Interviewer: How does a nanobody grip a site where hydrophobic side chains lie right beside charged ones? It has to cover the greasy patch without leaving those charges short of water or partners. Our target is the hypervirulence associated protein TUDOR domain-containing protein from Actinomycetes.

The target sequence: MSITTNDTVEWNTSQGTTHGAAREKRTSPFTFEGQKFNASDDEPYWIVESDKTGAKAAHKESSLTKKK

The starting nanobody: QVQLVESGGGLVQVGGSLRLSCVVSGSDFRLHAIGWYRQAPGKRREMVADIMSFGDTNYAGSVKGRFTISRDNAKKTSYLQMNNVKPEDTGVYYCRLEADDAYWGQGTQVTVSS

Predicted complex (target, then binder):
Amino acid sequence: MSITTNDTVEWNTSQGTTHGAAREKRTSPFTFEGQKFNASDDEPYWIVESDKTGAKAAHKESSLTKKK
Amino acid sequence: QVQLVESGGGLVQVGGSLRLSCVVSGSDFRLHAIGWYRQAPGKRREMVADIMSFGDTNYAGSVKGRFTISRDNAKKTSYLQMNNVKPEDTGVYYCRLEADDAYWGQGTQVTVSS
């Protein structure tokens, strides 16, 4: 199931399952918070935002689960 | 139908400045990253700069400190300010919107003359 901007998504962390919103899709290499991510058309990444904390993180689209 | 239209290209002397614009229609521009790429004849297209929806910017090493990318969400426009241009900056400059699909403009020519 494809993810669209502002979909509700879940992802796993060392603290357990986190949920929030998919905010920005990247399909080209980028740097976010000092880390490089090798996004491509075949390996898209999303900047996600936690519902609970508002924290942003970068995750592969393939590691996200669309909800609702 | 998402469309990107570049403008502002032309002839510029070494050491000079030029400002490119990319106007986007048919999308929720403010939600997406937008970038500038360039291609010289006989070379592959290369990234120049991009700007995330949150305002974070990335630059190719060859232009860092000389070029500045910005965006104006109200005008659905990205700008590339090119300062202290060099002969190696010559090429066709394209903007790319990273929406649900990637969209490209048709390009604008920049020619740096000595």
């Amino acid at each position: 199931m494809s993810i669209t901007t502002n979909d509700t998504v879940e992802w796993n962390t060392s603290q357990g399952t986190t949920h929030g919103a998919a905010r920005e899709k990247r399909t080209s290499p980028f740097t976010f918070e000092g880390q490089k991510f090798n996004a491509s058309d075949d390996e898209p990444y999303w900047i996600v935002e936690s519902d609970k904390t508002g924290a942003k993180a970068a995750h592969k689209e393939s590691s996200l689960t669309k909800k609702k | 139908q998402v469309q990107l239209v570049e403008s502002g290209g032309g002839l510029v002397q070494v050491g000079g400045s030029l400002r490119l614009s990319c106007v986007v229609s048919g999308s929720d521009f403010r939600l997406h990253a937008i970038g500038w790429y360039r291609q010289a004849p006989g070379k592959r297209r290369e990234m120049v700069a991009d700007i995330m929806s949150f305002g974070d910017t990335n630059y190719a090493g060859s232009v860092k400190g000389r070029f500045t990318i910005s965006r104006d969400n109200a005008k659905k426009t990205s700008y590339l300010q090119m300062n202290n241009v060099k002969p190696e900056d010559t090429g066709v400059y394209y903007c790319r919107l990273e929406a649900d699909d990637a969209y490209w403009g048709q390009g604008t020519q920049v020619t740096v003359s000595s």

Designer: Every structure and effect we discuss is a prediction, with no binding measurement behind it. Numbering runs sequentially along each chain, without an antibody scheme.

The target's strands present F30, F32 and I47 alongside E24 and R26. From the binder's CDR2, M52 and F54 cover hydrophobic surface, S53 hydrogen bonds to target E24, and D50 forms a salt bridge with target R26. CDR1 adds packing, and CDR3 mostly polar contacts. Each candidate mutates the best binder so far, the reference, and is compared with it.

Interviewer: What does M52->F do?

Designer: The methionine rests against target E24, F32 and I47. Replacing it is predicted to stabilize the complex. Phenylalanine keeps those partners and adds target F30, so its ring probably fills the patch better. Some CDR3 contacts go, including binder R96's salt bridge to target D41. F52 joins the reference.

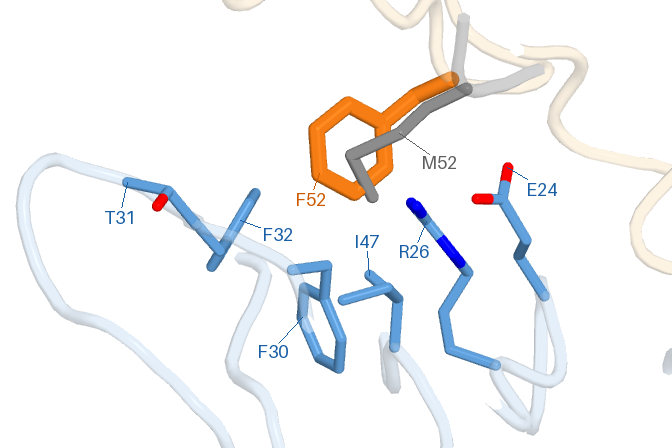
M52->F near target F30, F32 and I47, with the old side chain gray, the new one orange and target residues blue. Only one of the repeated predictions is pictured each time, with dashes for its possible hydrogen bonds; the discussion ignores those that don't recur across predictions.

Interviewer: And F52->N/E98->M/A99->H?

Designer: F52 covers that patch, E98 pairs with target R26 and hydrogen bonds to target T27 and S28, and A99 grazes T27. The combination is computed to be strongly unfavorable, with no reliable binding arrangement. Removing both the ring and the acid plausibly undermines two parts of the interface.

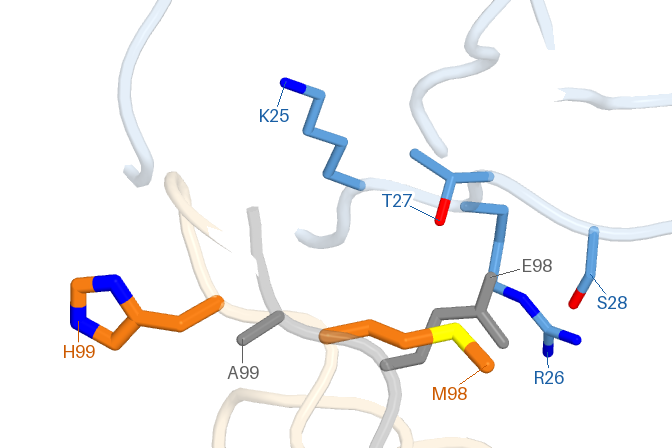
E98->M and A99->H beside target R26, T27 and S28.

Interviewer: What about D50->V/F52->Y?

Designer: D50 pairs with target R26, while F52 lies on the hydrophobic patch. Affinity is expected to stay about the same, so the reference stands. Valine finds no steady partner, and tyrosine lies against target E24 and R26. Binder D56 takes up a salt bridge with R26, which may compensate.

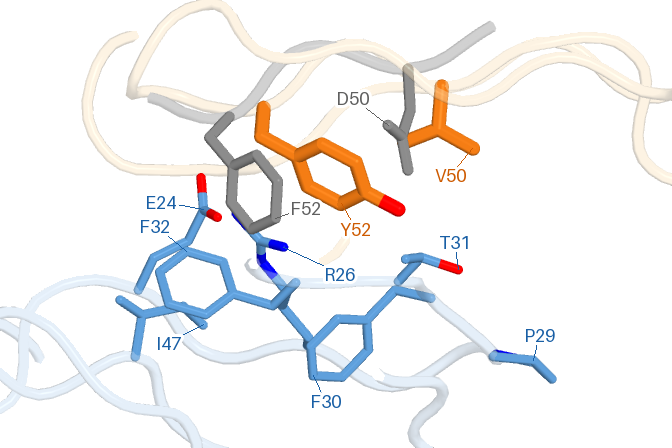
F52->Y and D50->V with target E24, R26 and F32.

Interviewer: R96 now hydrogen bonds to target S28. How does R96->Y fare?

Designer: It is predicted to destabilize the complex. Tyrosine makes no lasting target contact, so the cost may be the lost bond or an awkward fit for the large ring.

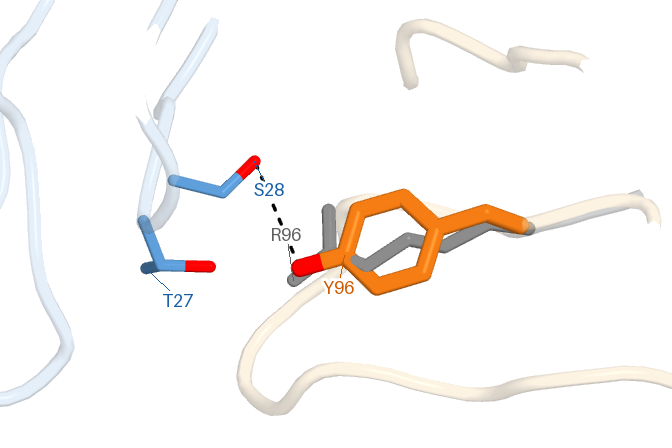
R96->Y next to target T27 and S28.

Interviewer: F54 lies against target F32, I47 and K56. What comes of F54->N?

Designer: That is expected to reduce affinity sharply. The binder shifts, and asparagine only brushes target R26. Despite some new contacts, binder D50 loses its salt bridge and F52 leaves target F32. The ring at 54 seems to hold CDR2 in position.

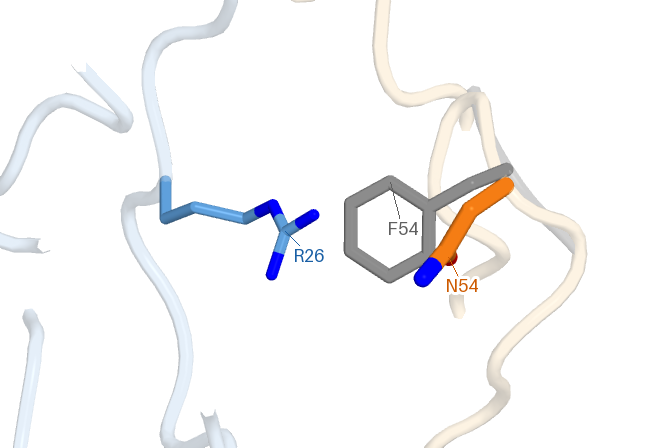
F54->N near target R26, with the old binder laid onto the new pose.

Interviewer: And F52->I?

Designer: The ring touches target E24, F30, F32 and I47. Isoleucine is computed to be highly unfavorable, and no convincing pose emerges. Hydrophobicity alone appears insufficient: a short side chain that branches near the backbone probably cannot reach as phenylalanine or methionine does.

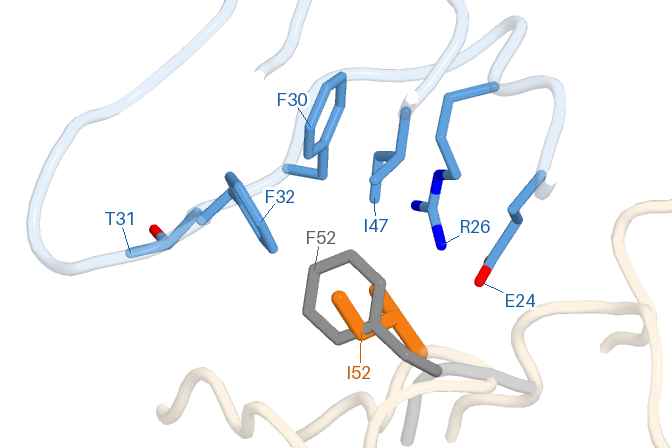
F52->I among target E24, F30, F32 and I47.

Interviewer: What happens with S53->R?

Designer: Serine hydrogen bonds to target E24 through both backbone and side chain. The mutation is predicted to destabilize the complex greatly, leaving the docking uncertain. Although arginine complements glutamate in charge, it is probably too long for a spot that fits a hydroxyl.

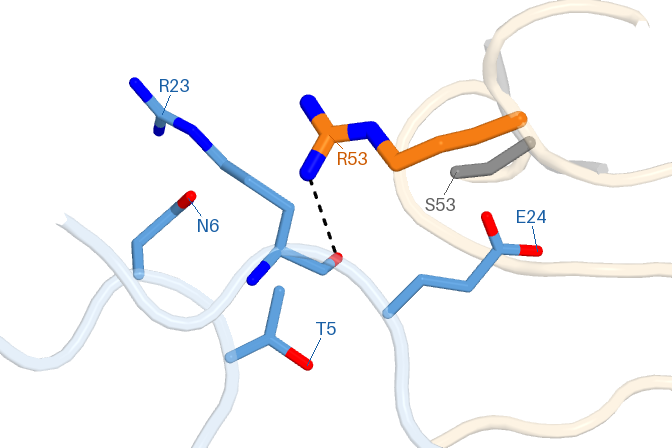
S53->R beside target N6, R23 and E24.

Interviewer: How about A33->R/D50->Y/F54->W?

Designer: Binder A33 and D50 both contact target R26, and F54 covers target F32, I47 and K56. Together the mutations are expected to reduce affinity severely. No dependable pose remains. Three larger side chains may crowd the interface, and the new arginine may repel R26, but these effects cannot be separated.

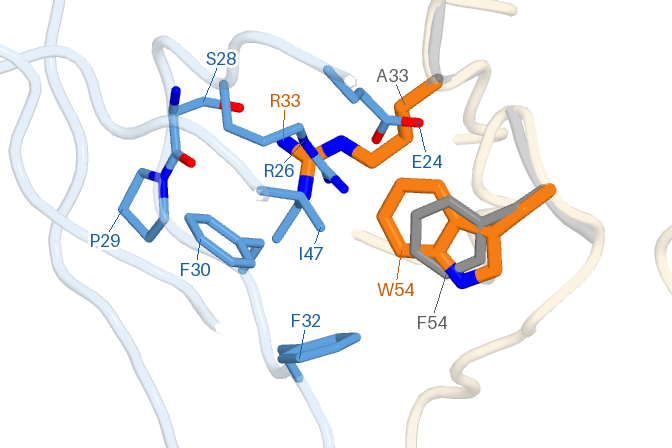
F54->W and A33->R, laid onto the earlier design's pose, near target R26, F32 and I47.

Interviewer: And A33->G/N58->H?

Designer: A33 leans on target R26, while N58 touches target T31 and hydrogen bonds to its backbone. This pair is computed to be favorable, and both enter the reference. The glycine backbone bonds to target E24, and histidine stays against T31. Binder F52 gains target R26 and A99 bonds to target T27, although E98 loses its salt bridge. Removing a methyl group may allow closer seating, but neither mutation is isolated.

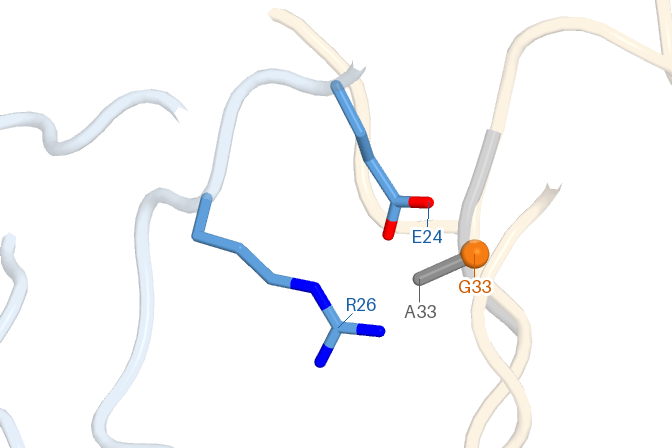
A33->G with target E24 and R26.

Interviewer: F52 now touches target E24, R26, F30, F32 and I47. What does F52->D do?

Designer: It is predicted to destabilize the complex severely, with no trustworthy pose. Aspartate would put a negative charge against hydrophobic surface and near target E24, which likely outweighs any attraction to R26.

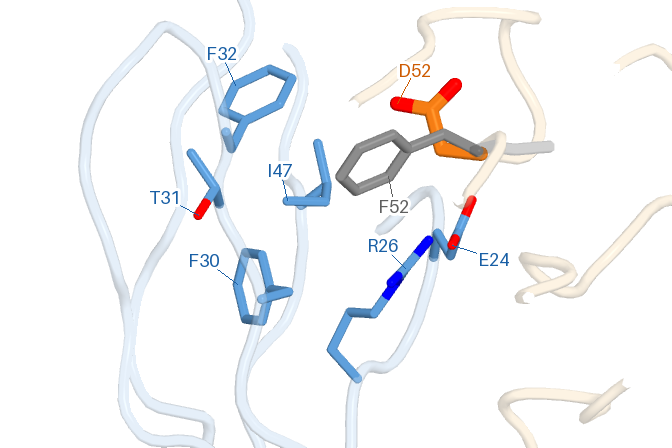
F52->D, laid onto the earlier design's pose, among target E24, R26 and F32.

Interviewer: And F54->R?

Designer: F54 contacts target F32, I47 and K56. Arginine is computed to be very unfavorable, and the binder has no clear placement. Presumably it sacrifices ring packing while bringing positive charge toward that lysine.

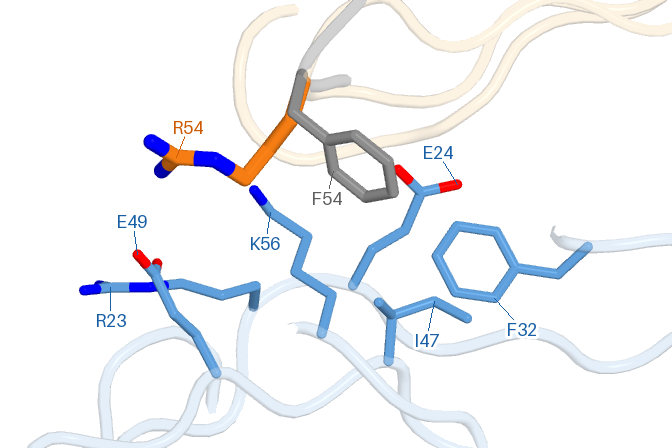
F54->R, laid onto the earlier design's pose, near target F32, I47 and K56.

Interviewer: What about D56->S/E98->D?

Designer: Binder D56 grazes target F32, while E98 lies against target R26 and bonds to T27 and S28. The pair is expected to reduce affinity. Serine has no steady contact, and aspartate keeps R26 and T27 but loses S28. Binder A99 also loses its bond to target T27, and D100 its salt bridge to target K25. A thinner polar network may be responsible, though either mutation could contribute.

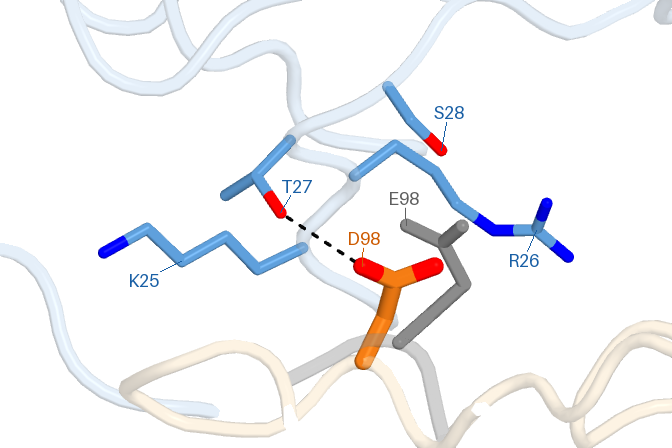
E98->D alongside target K25, R26, T27 and S28.

Interviewer: How does H32->R/F52->M/R96->N fare?

Designer: Binder H32 brushes target E24, F52 fills the patch, and R96 bonds to target S28. This candidate is computed to be strongly unfavorable and yields no reliable pose. Losing the ring probably contributes, but the starting design docks with methionine, so the other mutations may matter too.

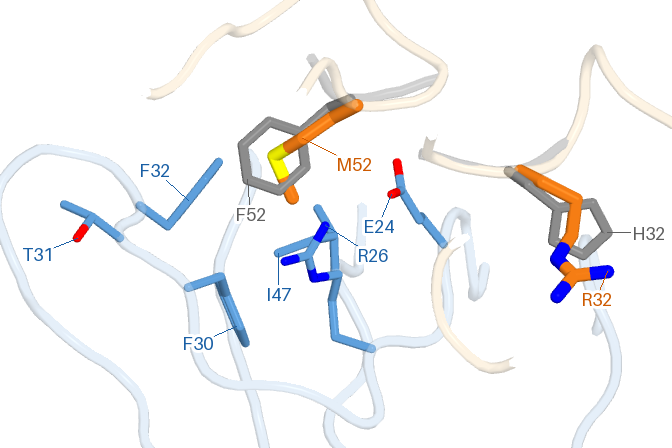
F52->M and H32->R near target E24, F30 and F32.

Interviewer: And L31->R/F52->M/R96->K?

Designer: Binder L31 rests on target T5, with F52 and R96 placed as before. The set is predicted to destabilize the complex markedly. Arginine still touches T5 and lysine bonds to target T27, but methionine misses target R26 and F30. That smaller footprint is a plausible cause, along with lost contacts from binder A99 and D100.

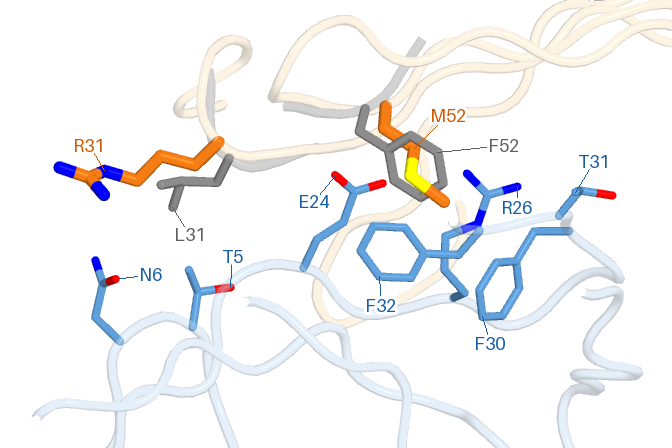
F52->M and L31->R with target T5, R26 and F30.

Interviewer: What of L31->F/F52->Y, again starting from leucine on target T5 and phenylalanine in the patch?

Designer: It is expected to reduce affinity substantially. The new F31 keeps T5. Tyrosine bonds to the backbone of target T31 but loses target F30, and binder A99 loses its bond to target T27. The hydroxyl may displace the ring, although tyrosine was tolerated alongside D50->V, so context seems to matter.

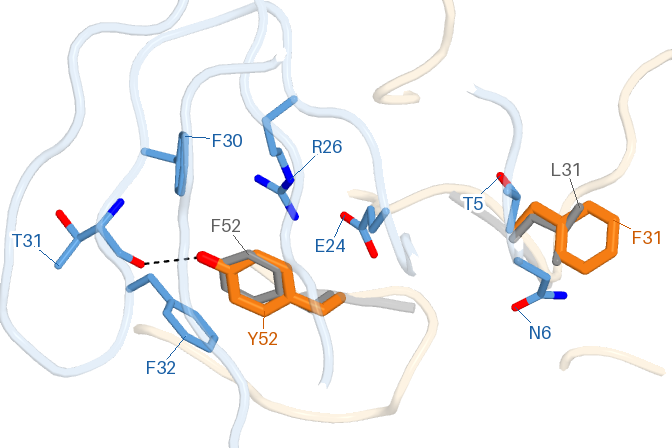
F52->Y and L31->F near target T5, F30 and T31.

Interviewer: And G33->A/F52->I?

Designer: Binder G33 bonds to target E24, which F52 also touches as it spans the patch. The pair is computed to be highly unfavorable, without a credible pose. This echoes isoleucine alone, and the restored methyl group's share is unknown.

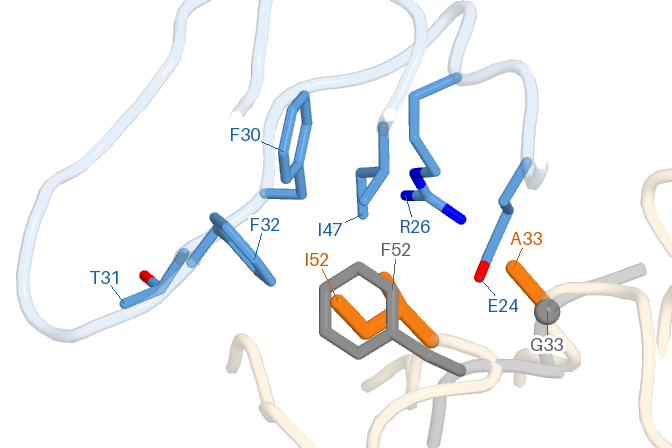
F52->I and G33->A beside target E24, R26 and F32.

Interviewer: What happens with L31->F/R96->H/E98->D?

Designer: L31 touches target T5, R96 bonds to target S28, and E98 engages target R26 through S28. This candidate is expected to enhance affinity and becomes the reference. Phenylalanine keeps T5, histidine only skims S28, and aspartate lies against R26 and T27, bonding to the T27 side chain and the backbones of T27 and S28.

The shorter acid may fit better with histidine at 96, but no single mutation can take the credit. The contacts explain the gain only partly: binder D100 loses its salt bridge, and binder D56 and D101 approach like charges, target E33 and D41.

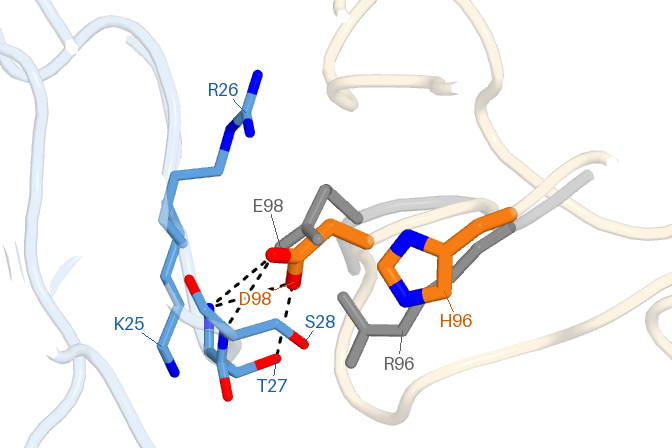
E98->D and R96->H with target R26, T27 and S28.

Interviewer: And G33->Y/D98->Y?

Designer: G33 bonds to target E24, and D98 holds target T27 and S28. The two tyrosines are predicted to destabilize the complex greatly, leaving no well-defined pose. One probably crowds a close approach, while the other removes the acid's hydrogen bonds.

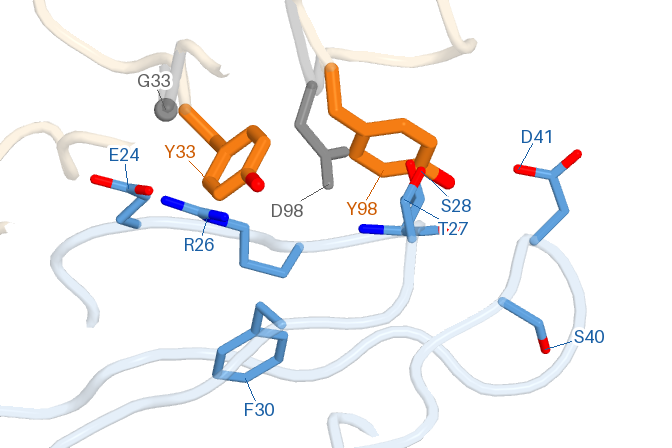
D98->Y and G33->Y, laid onto the earlier design's pose, near target E24, T27 and S28.

Interviewer: Which design comes out best overall?

Designer: The one carrying L31->F/A33->G/M52->F/N58->H/R96->H/E98->D. It is computed to be far more favorable than the start, with a confidently modelled interface.

Its sequence: QVQLVESGGGLVQVGGSLRLSCVVSGSDFRFHGIGWYRQAPGKRREMVADIFSFGDTHYAGSVKGRFTISRDNAKKTSYLQMNNVKPEDTGVYYCHLDADDAYWGQGTQVTVSS

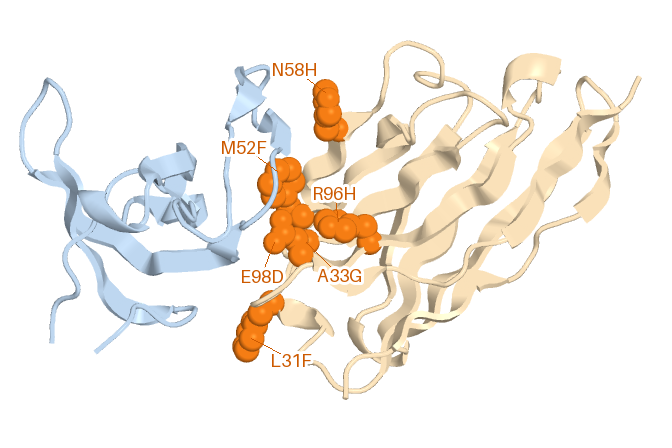
The whole final complex, with the target pale blue, the binder pale orange and side chains that differ from the start as orange spheres.

Interviewer: So what does this target want from a binder?

Designer: The predictions favor phenylalanines at binder positions 52 and 54, together covering target F30, F32 and I47. Beside them they favor small residues, G33 and S53, that hydrogen bond to target E24. An acid at 98 suits the target's T27 and S28 loop, with aspartate favored in the company of binder F31 and H96. Binder D50 supplies a partner for target R26, though another nearby acid may substitute. Support for binder F31, H58 and H96 comes only from combinations.

The predictions argue against isoleucine or aspartate at 52, polar or charged replacements at 54, arginine at 53 and tyrosine at 96. Bulk at 33 and loss of the acid at 98 also look risky, though neither appears alone. Overall they favor flat rings on the hydrophobic patch, with compact hydrogen-bonding groups around its edge.